The target is an Hpt (histidine phosphotransfer) domain-containing protein from a Candidatus Aminicenantes bacterium. Its binding site is mostly helical and mixes charged, polar and hydrophobic side chains.

Target sequence: MTQGKKSLEPEVIDLPSVLERIGGDETFLQELLKIYLEEFQSKVSELEKAVANQNFSAIQELGHSLKGSSANLSLLELQRVAYSIEMAGREANLGQSQENLKKIKEAFDRLRTYLADCNWWKSSE

Starting antibody Fv: VH: EVQLVESGGGLVQPGGSLRLSCAASGFTFRNYSMNWVRQAPGKGLEWVANIEGGIDYTYYVDSVRGRFTISRDNAKNSLYLQMNSLRAEDTAVYYCAREDLSLDLSGPNFFAYWGQGTLVTVSS VL: DIQMTQSPSTLSASVGDRVTITCRASQSISSYLAWYQQKPRKAPKLLIYKASSLQSGVPSRFSGSGSGTEFTLTISSLQPDDFATYYCQQYYNDLMTFGGGTKVEIK

Predicted complex (target, then binder):
């Protein structure tokens, strides 16, 4: 896994971790990441509606779901921001919900930018 | 092969403390979310606590919140449960359990791998 | 808390029988439900996750179905190894809960 990355900062994706969990299969990793990218768009659309409607139960549940899928793929920044969304929903904090909705979109953009620079990632979309 | 081995159970009086350990092997420990699940004698299963892989966020069942602390030492491949202010109702076999990756990536917290358990008895 | 209610609590059956165990949630949990098998003094063994997905190494006579609040575990033809206690578990939120268990006994 070849894009030399800063060892001192949280990574966009911890490739050794996720590859270990899927048996080193880089083609399967690409399939899982494509599923994640699609599900993220759907979940963020739902989250936008939940924030607009101040549906804090939905904010908490969507944050928890995004956190779990991010952790499963070792997407550490996305995991952290999704956790903050979950906690904002749990505490019924609209300001934090709005702030972290913006942050999770930015974290997602960083993931897409990272993948675009990876030589093992095929841009199929 | 994934192995989880619990230890540290025993007899303790109400109000006492115990620290449970779970030694993990056969996988990269820091990558996986880990859980404690307990079972009182002759009773069903109760989830107790979770600590996430990657970033160590923690979650607890209400009955133990403020009394129990889940922690991990990734350098030692070890999971811990510090149990304080123990009560008779905490008497149980305590299992260490590992979460697994779901292919649909919806963020599941189900338990594919379990240890053999360690018995905690809280009795006067 | 999401309460999980299993039925029946005890079931008597013979080898070859079709066995159905029901689990009901107090609110919708979508499909975030797992089934476990447990034999005396042994750790639980995962059978089914996401309501209907069979865990690797589990015999195909086990199947799961349901979504929302009602779920079933089915053993199509009971084998001697299947006499055990079965638990459902919701993982819809961070406060995971188990059903009370169903003991499957030899008739």
């Amino acid at each position: 896994m070849t894009q030399g990355k800063k060892s001192l900062e949280p990574e966009v994706i911890d490739l050794p971790s996720v590859l270990e969990r899927i048996g080193g299969d880089e083609t399967f990793l690409q399939e899982l990441l494509k599923i994640y990218l699609e599900e993220f768009q759907s979940k963020v659309s739902e989250l936008e509606k939940a924030v607009a409607n101040q549906n804090f139960s939905a904010i908490q549940e969507l944050g928890h779901s995004l956190k779990g899928s991010s952790a499963n793929l070792s997407l550490l920044e996305l995991q952290r921001v999704a956790y903050s969304i979950e906690m904002a929903g749990r505490e019924a904090n609209l300001g934090q919900s709005q702030e972290n909705l913006k942050k999770i979109k930015e974290a997602f953009d960083r993931l897409r930018t990272y993948l675009a620079d990876c030589n093992w990632w095929k841009s199929s979309e | 092969e994934v192995q989880l081995v619990e230890s540290g159970g025993g007899l303790v009086q109400p109000g006492g403390s115990l620290r449970l350990s779970c030694a993990a092997s056969g996988f990269t420990f820091r990558n996986y979310s880990m859980n404690w699940v307990r079972q009182a004698p002759g009773k069903g299963l109760e989830w107790v606590a979770n600590i996430e892989g990657g970033i160590d966020y923690t979650y607890y069942v209400d009955s133990v919140r403020g009394r129990f602390t889940i922690s991990r030492d990734n350098a030692k491949n070890s999971l811990y449960l510090q149990m304080n202010s123990l009560r008779a109702e905490d008497t149980a076999v305590y299992y260490c359990a590992r979460e697994d990756l779901s292919l649909d990536l919806s963020g599941p917290n189900f338990f594919a791998y379990w240890g053999q358990g360690t018995l905690v008895t809280v009795s006067s | 808390d999401i309460q999980m209610t299993q039925s029946p609590s005890t079931l008597s059956a013979s080898v070859g029988d079709r066995v159905t165990i029901t689990c009901r949630a107090s609110q919708s949990i979508s499909s975030y439900l797992a089934w476990y098998q447990q034999k005396p003094r042994k750790a639980p063994k995962l059978l089914i996750y996401k309501a209907s997905s069979l865990q690797s190494g589990v015999p195909s006579r086990f199947s799961g179905s349901g979504s929302g609040t009602e779920f079933t575990l089915t053993i199509s033809s009971l084998q001697p190894d299947d006499f055990a206690t079965y638990y459902c578990q919701q993982y819809y939120n961070d406060l995971m809960t188990f059903g009370g268990g169903t003991k499957v006994e030899i008739k």

All target–binder complexes here are computer models, and the binding outcomes are predicted from them, not measured. Numbering runs sequentially along each chain. Antibody residues are marked heavy-chain or light-chain, and unmarked ones belong to the target. Each variant is made from, and compared with, the best design so far, called the template.

## Variant 1

Q: Heavy-chain Tyr59 in CDR-H2 hydrogen-bonds to Lys67 and Glu86 and packs against Tyr83 and Glu86. What does phenylalanine do in its place?

A: The mutation is predicted to be harmless, with no clear gain, so the template stays. The ring rests against Lys67, Tyr83 and Glu86 without the hydrogen bonds, suggesting that the hydroxyl is dispensable.

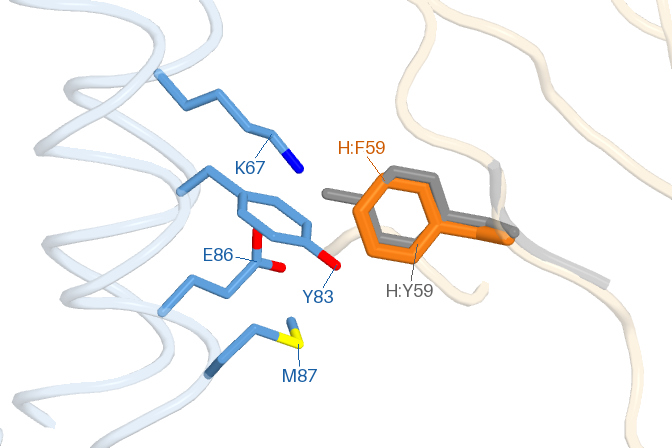
Phenylalanine in place of heavy-chain Tyr59 near Lys67, Tyr83 and Glu86, with the old side chain gray, the new one orange and target residues blue. The close-ups each come from a single predicted structure, whose polar contacts are dashed; the text counts only contacts that most of the models share.

## Variant 2

Q: Heavy-chain Leu105 in CDR-H3 lies against Leu32 and Leu73. How does threonine fare there?

A: Predicted affinity is lower, and the mutation is dropped. Threonine instead touches Glu39 and Ser69 and hydrogen-bonds to Lys43. These polar contacts probably fail to repay the loss of hydrophobic packing among the leucines.

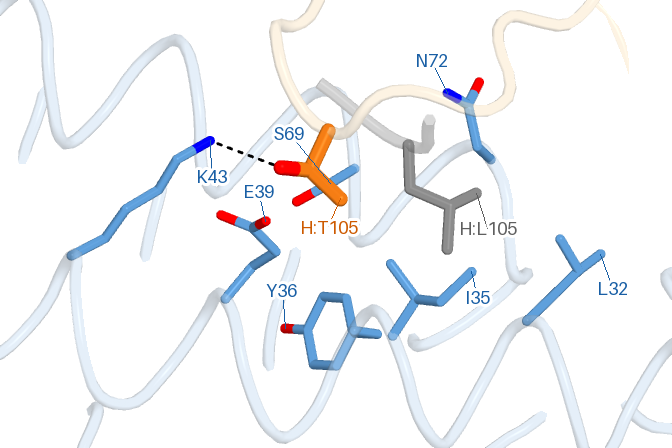
Threonine in place of heavy-chain Leu105, with Leu32, Glu39, Lys43 and Ser69.

## Variant 3

Q: In CDR-H3, heavy-chain Gly107 grazes Ser65, Gly68, Ser69 and Asn72, while heavy-chain Asn109 has no lasting contact. What if they become alanine and valine, respectively?

A: The pair is predicted to impair binding severely and is discarded. No reliable binding pose emerges. The loop may need glycine's small size or flexibility, but either mutation could be responsible.

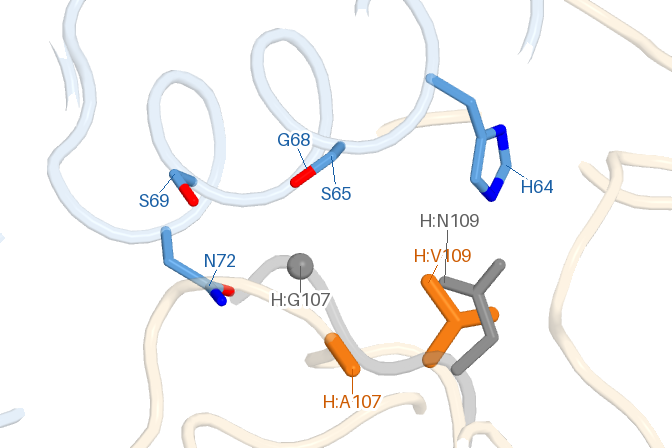
Alanine and valine in place of heavy-chain Gly107 and Asn109, near Ser65, Gly68, Ser69 and Asn72.

## Variant 4

Q: Also in CDR-H3, heavy-chain Leu103 packs against Phe28 and heavy-chain Ser106 brushes Ser65. What follows from phenylalanine at 103 with aspartate at 106?

A: This combination is predicted to be harmful, so the template stands. The modelled placement is too uncertain to show whether the added bulk or the added charge is to blame.

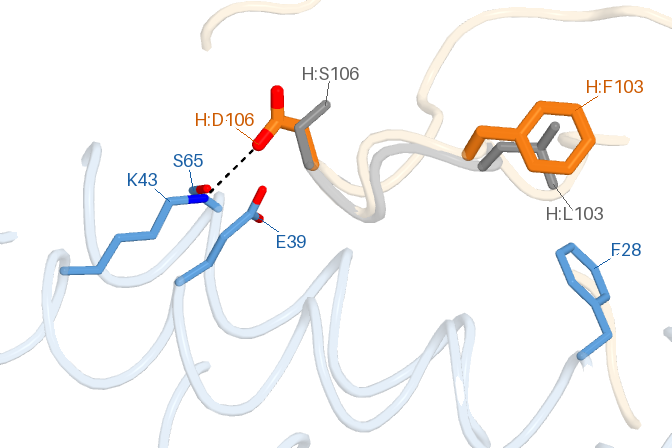
Phenylalanine and aspartate in place of heavy-chain Leu103 and Ser106, with Phe28, Glu39, Lys43 and Ser65.

## Variant 5

Q: Heavy-chain Tyr57 in CDR-H2 leans on Tyr83, and light-chain Tyr92 in CDR-L3 packs against and hydrogen-bonds to Glu61. What about valine and asparagine, respectively?

A: Predicted affinity is about the same, and neither is adopted. Valine still meets Tyr83, while asparagine only skims Glu61 and His64. Neither ring appears essential in this template.

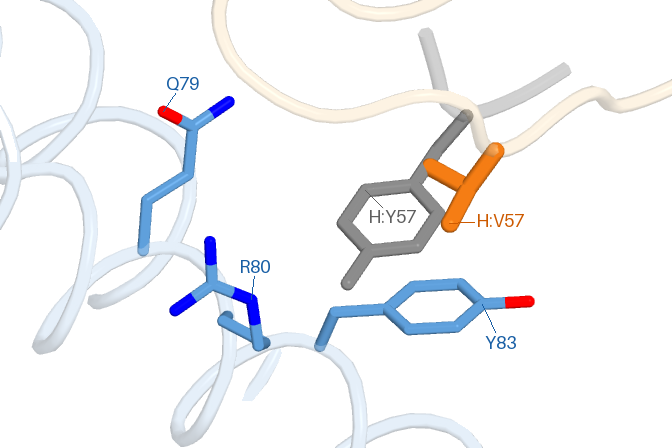
Valine in place of heavy-chain Tyr57, beside Gln79, Arg80 and Tyr83.

## Variant 6

Q: Heavy-chain Gly54 in CDR-H2 makes only glancing contact with Leu76 and Gln79. What does isoleucine in its place do?

A: It is predicted to improve binding and joins the template. Isoleucine packs against Leu76, plausibly filling space that glycine leaves empty. Heavy-chain Tyr59 also gains packing with Lys67, although heavy-chain Gly53 loses its backbone hydrogen bond to Gln79.

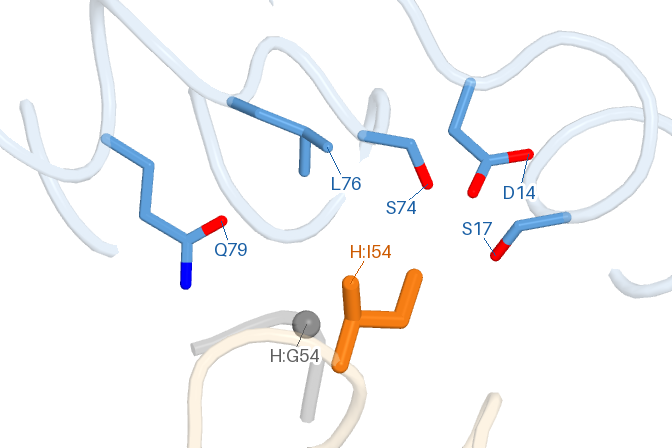
Isoleucine in place of heavy-chain Gly54, near Leu76 and Gln79.

## Variant 7

Q: Heavy-chain Gly53 just reaches Gln79. Heavy-chain Tyr59 now packs against His64, Lys67 and Glu86, hydrogen-bonding to the latter two. What happens with threonine at 53 and arginine at 59?

A: Predicted affinity is far lower, and both are set aside. The model finds no dependable pose. Threonine might strain the loop, or arginine might be repelled by Lys67, but the effects cannot be separated.

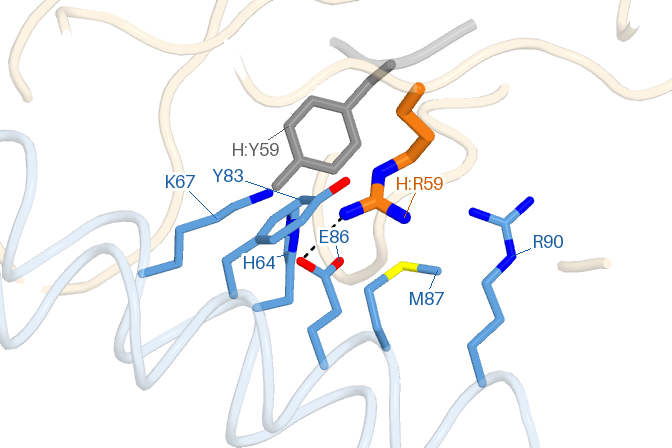
Arginine in place of heavy-chain Tyr59, with His64, Lys67, Tyr83 and Glu86.

## Variant 8

Q: Heavy-chain Glu99 in CDR-H3 has no persistent contact with the target. What is the effect of leucine in its place?

A: The mutation is predicted to be harmful and is not kept. Leucine makes no stable contact either. Heavy-chain Leu105 loses its packing against Tyr36, while heavy-chain Ile54 reaches Asp14. Direct contacts do not explain the result, though the glutamate may help shape the loop.

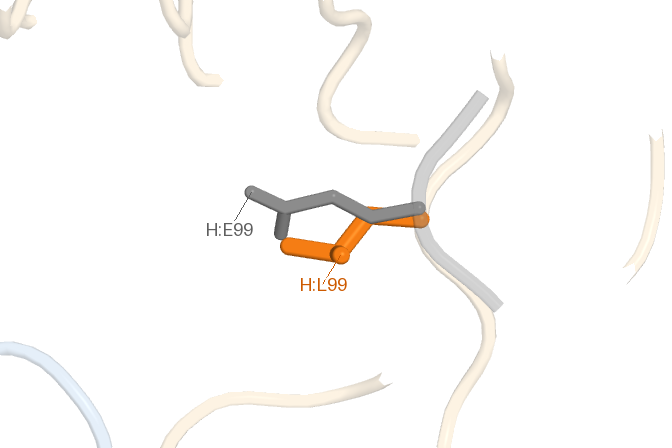
Leucine in place of heavy-chain Glu99, with no target residue near enough to draw.

## Variant 9

Q: Heavy-chain Tyr59 lies against His64, Lys67 and Glu86, with hydrogen bonds to the last two. How does serine compare?

A: Serine is predicted to impair binding, so tyrosine stays. The short side chain holds no steady contact, and heavy-chain Leu105 slips off Tyr36. Since phenylalanine is tolerated in variant 1, the ring's reach and packing probably matter more than a hydroxyl.

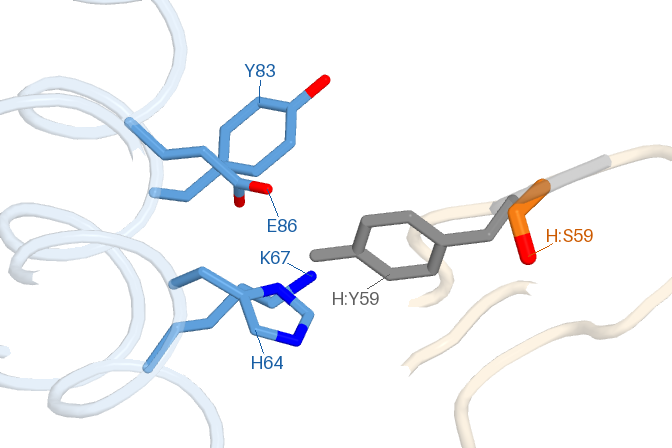
Serine in place of heavy-chain Tyr59, with His64, Lys67, Tyr83 and Glu86.

## Variant 10

Q: Heavy-chain Tyr32 in CDR-H1 packs against Arg21. What comes of glycine in its place?

A: Predicted affinity falls sharply, and the template is unchanged. The antibody has no convincing placement on the target. Removing the ring may cost both the Arg21 contact and support for the surrounding loops.

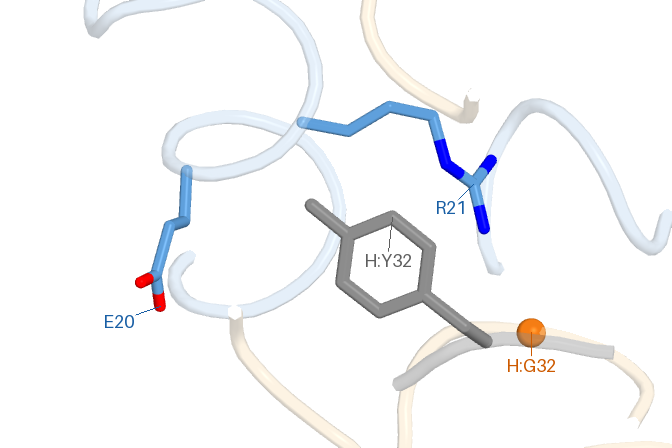
Glycine in place of heavy-chain Tyr32, near Glu20 and Arg21.

## Variant 11

Q: Heavy-chain Glu52 in CDR-H2 packs against Lys67, forms a salt bridge with it and hydrogen-bonds to Gln79. What does serine do here?

A: It is predicted to be harmful, and glutamate is retained. Only a hydrogen bond to Lys67 is left. A short, neutral side chain can neither balance the lysine's charge nor, apparently, reach Gln79, which likely explains the loss.

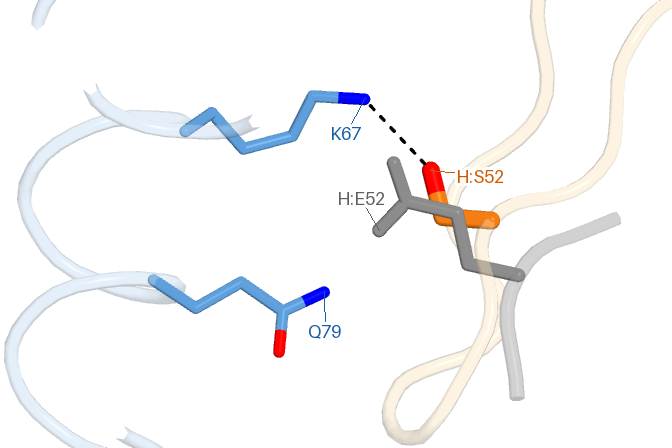
Serine in place of heavy-chain Glu52, with Lys67 and Gln79.

## Variant 12

Q: Heavy-chain Leu101 in CDR-H3 touches Ile22 in the current template. How does tyrosine fare in its place?

A: Predicted affinity is much higher, and this becomes the template. Tyrosine packs against Arg21 and Asn72 and hydrogen-bonds to Arg21. A broad ring with a polar tip plausibly suits these neighbours.

The pose also shifts, so the gain may not be purely local. Heavy-chain Gly107 gains a backbone hydrogen bond to Asn72, heavy-chain Leu105 trades Tyr36 and Leu73 for Ile22, and heavy-chain Tyr32 leaves Arg21.

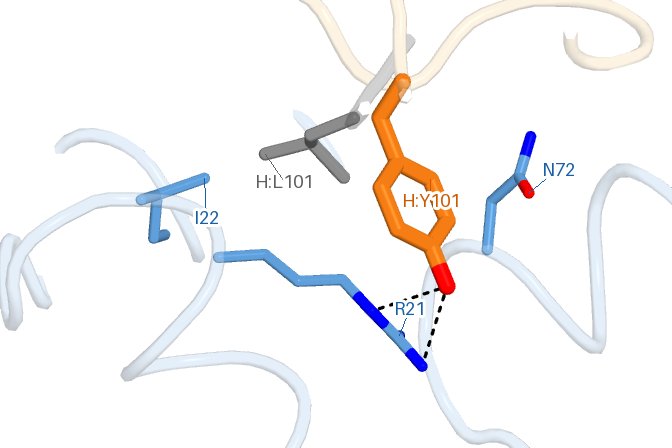
Tyrosine in place of heavy-chain Leu101, with Arg21, Ile22 and Asn72.

## Variant 13

Q: Heavy-chain Ile54 rests on Leu76, while light-chain Met96 in CDR-L3 has no regular contact. What if they become asparagine and tyrosine, respectively?

A: Together they are predicted to be helpful, and both enter the template. Asparagine keeps the Leu76 packing and hydrogen-bonds to Gln79 and the backbone of Ala71, while tyrosine packs against His64. Either could account for the gain.

The backbones of heavy-chain Gly53, Thr58 and Tyr60 form hydrogen bonds to Gln79, Tyr83 and Arg90, respectively. Heavy-chain Tyr59 loses its hydrogen bond to Glu86, and heavy-chain Tyr101 its bond to Arg21.

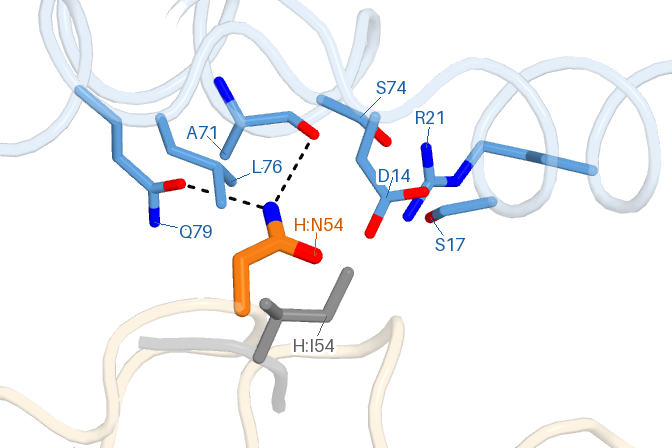
Asparagine in place of heavy-chain Ile54, with Ala71, Leu76 and Gln79.

## Variant 14

Q: Heavy-chain Asn54 touches Leu76 and hydrogen-bonds to Gln79 and the Ala71 backbone. What does phenylalanine in its place do?

A: It is predicted to impair binding, so asparagine remains. The ring packs against Ser17 and Leu76 but cannot make asparagine's hydrogen bonds. The backbone bonds from heavy-chain Thr58 and Tyr60 also disappear. This spot seems to reward a modest side chain more than a large hydrophobic one.

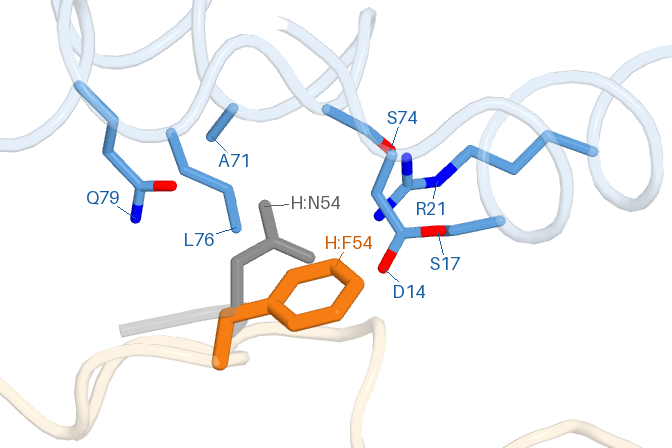
Phenylalanine in place of heavy-chain Asn54, with Ser17, Ala71, Leu76 and Gln79.

## Variant 15

Q: Heavy-chain Tyr57 now packs against Arg80 and Tyr83, and the backbone of heavy-chain Gly107 hydrogen-bonds to Ser65 and Ser69. What about asparagine at 57 with valine at 107?

A: The pair is predicted to be very harmful and is left behind. Asparagine keeps only Tyr83, valine's backbone bonds to Asn72 instead of the serines, and heavy-chain Asn54 loses its hydrogen bonds. As in variant 3, a side chain at 107 may disturb the loop's close approach, though neither variant isolates it.

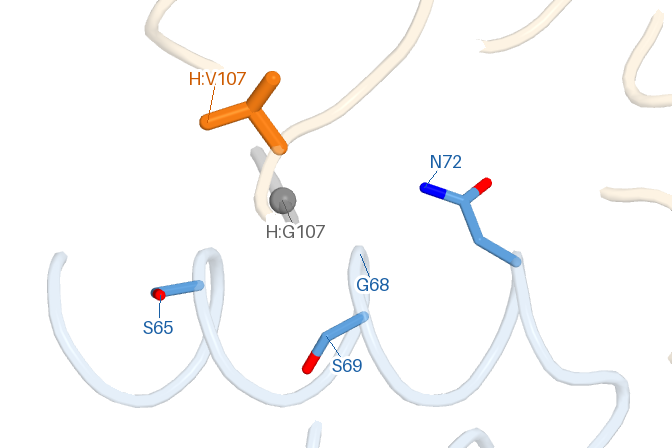
Valine in place of heavy-chain Gly107, with Ser65, Gly68, Ser69 and Asn72.

## Variant 16

Q: Heavy-chain Ser106 lightly touches Glu39, Ser69 and Asn72. What follows from tyrosine in its place?

A: Predicted affinity is much lower, and serine stays. Tyrosine packs against Glu39, Lys43 and Ser69, but heavy-chain Thr58 and Tyr60 and light-chain Asn93 lose backbone hydrogen bonds to Tyr83, Arg90 and His64, respectively. The bulky ring may gain local contact by displacing the rest of the antibody.

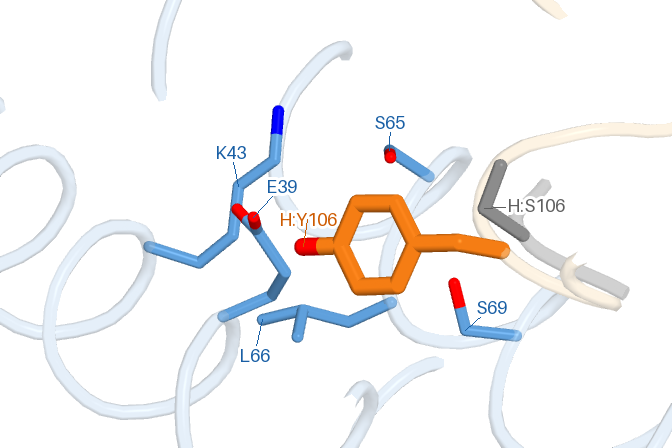
Tyrosine in place of heavy-chain Ser106, with Glu39, Lys43 and Ser69.

## Variant 17

Q: Heavy-chain Asn54 contacts Ala71, Leu76 and Gln79. Light-chain Asp94 in CDR-L3 hydrogen-bonds to Gln60 and forms a salt bridge with Arg90, while lying against the like-charged Glu86. What happens with tryptophan and tyrosine, respectively?

A: They are predicted to impair binding greatly, and neither is kept. Tryptophan packs against Asp14, Ser17 and Leu76 without asparagine's hydrogen bonds. Tyrosine touches Glu86 and hydrogen-bonds to Arg90, but the salt bridge and the Gln60 bond are gone. Bulk at 54 is a plausible cause, given variant 14, though either mutation may contribute.

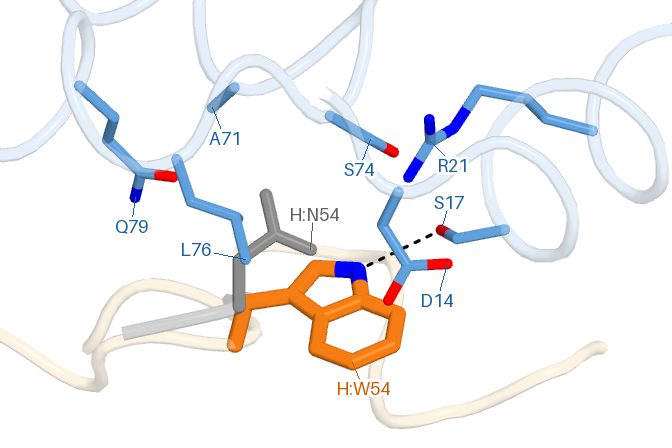
Tryptophan in place of heavy-chain Asn54, with Asp14, Ser17, Leu76 and Gln79.

## What the predictions favor

The best design is variant 13, with asparagine in place of heavy-chain Gly54, tyrosine in place of heavy-chain Leu101 and tyrosine in place of light-chain Met96. Its predicted affinity is far higher than the starting design's, and its interface is modelled with confidence.

Final sequence: VH: EVQLVESGGGLVQPGGSLRLSCAASGFTFRNYSMNWVRQAPGKGLEWVANIEGNIDYTYYVDSVRGRFTISRDNAKNSLYLQMNSLRAEDTAVYYCAREDYSLDLSGPNFFAYWGQGTLVTVSS VL: DIQMTQSPSTLSASVGDRVTITCRASQSISSYLAWYQQKPRKAPKLLIYKASSLQSGVPSRFSGSGSGTEFTLTISSLQPDDFATYYCQQYYNDLYTFGGGTKVEIK

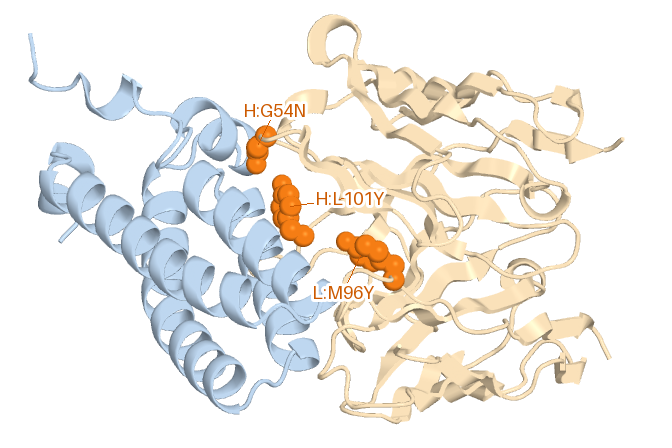
The whole final complex, with the target pale blue, the binder pale orange and side chains that differ from the start as orange spheres.

In CDR-H3, the predictions favor tyrosine at heavy-chain 101 against Arg21 and Asn72, and a hydrophobic side chain at 105 against Leu32 and Leu73. They favor small residues at 106 and probably 107, where glycine's backbone meets Ser65 and Ser69.

In CDR-H2, they favor an acid at heavy-chain 52 to pair with Lys67, and an aromatic ring at 59. At 54, a modest side chain that reaches Leu76 does well, with asparagine also bonding to Ala71 and Gln79. Light-chain Tyr96 against His64 and light-chain Asp94 against Arg90 belong to the best model, though neither is tested alone.

The predictions argue against large rings at heavy-chain 54 and 106, and against trimming heavy-chain Tyr32, Glu52, Tyr59 or Leu105 to the small residues tried. They also favor keeping heavy-chain Glu99, despite its lack of steady contact with the target.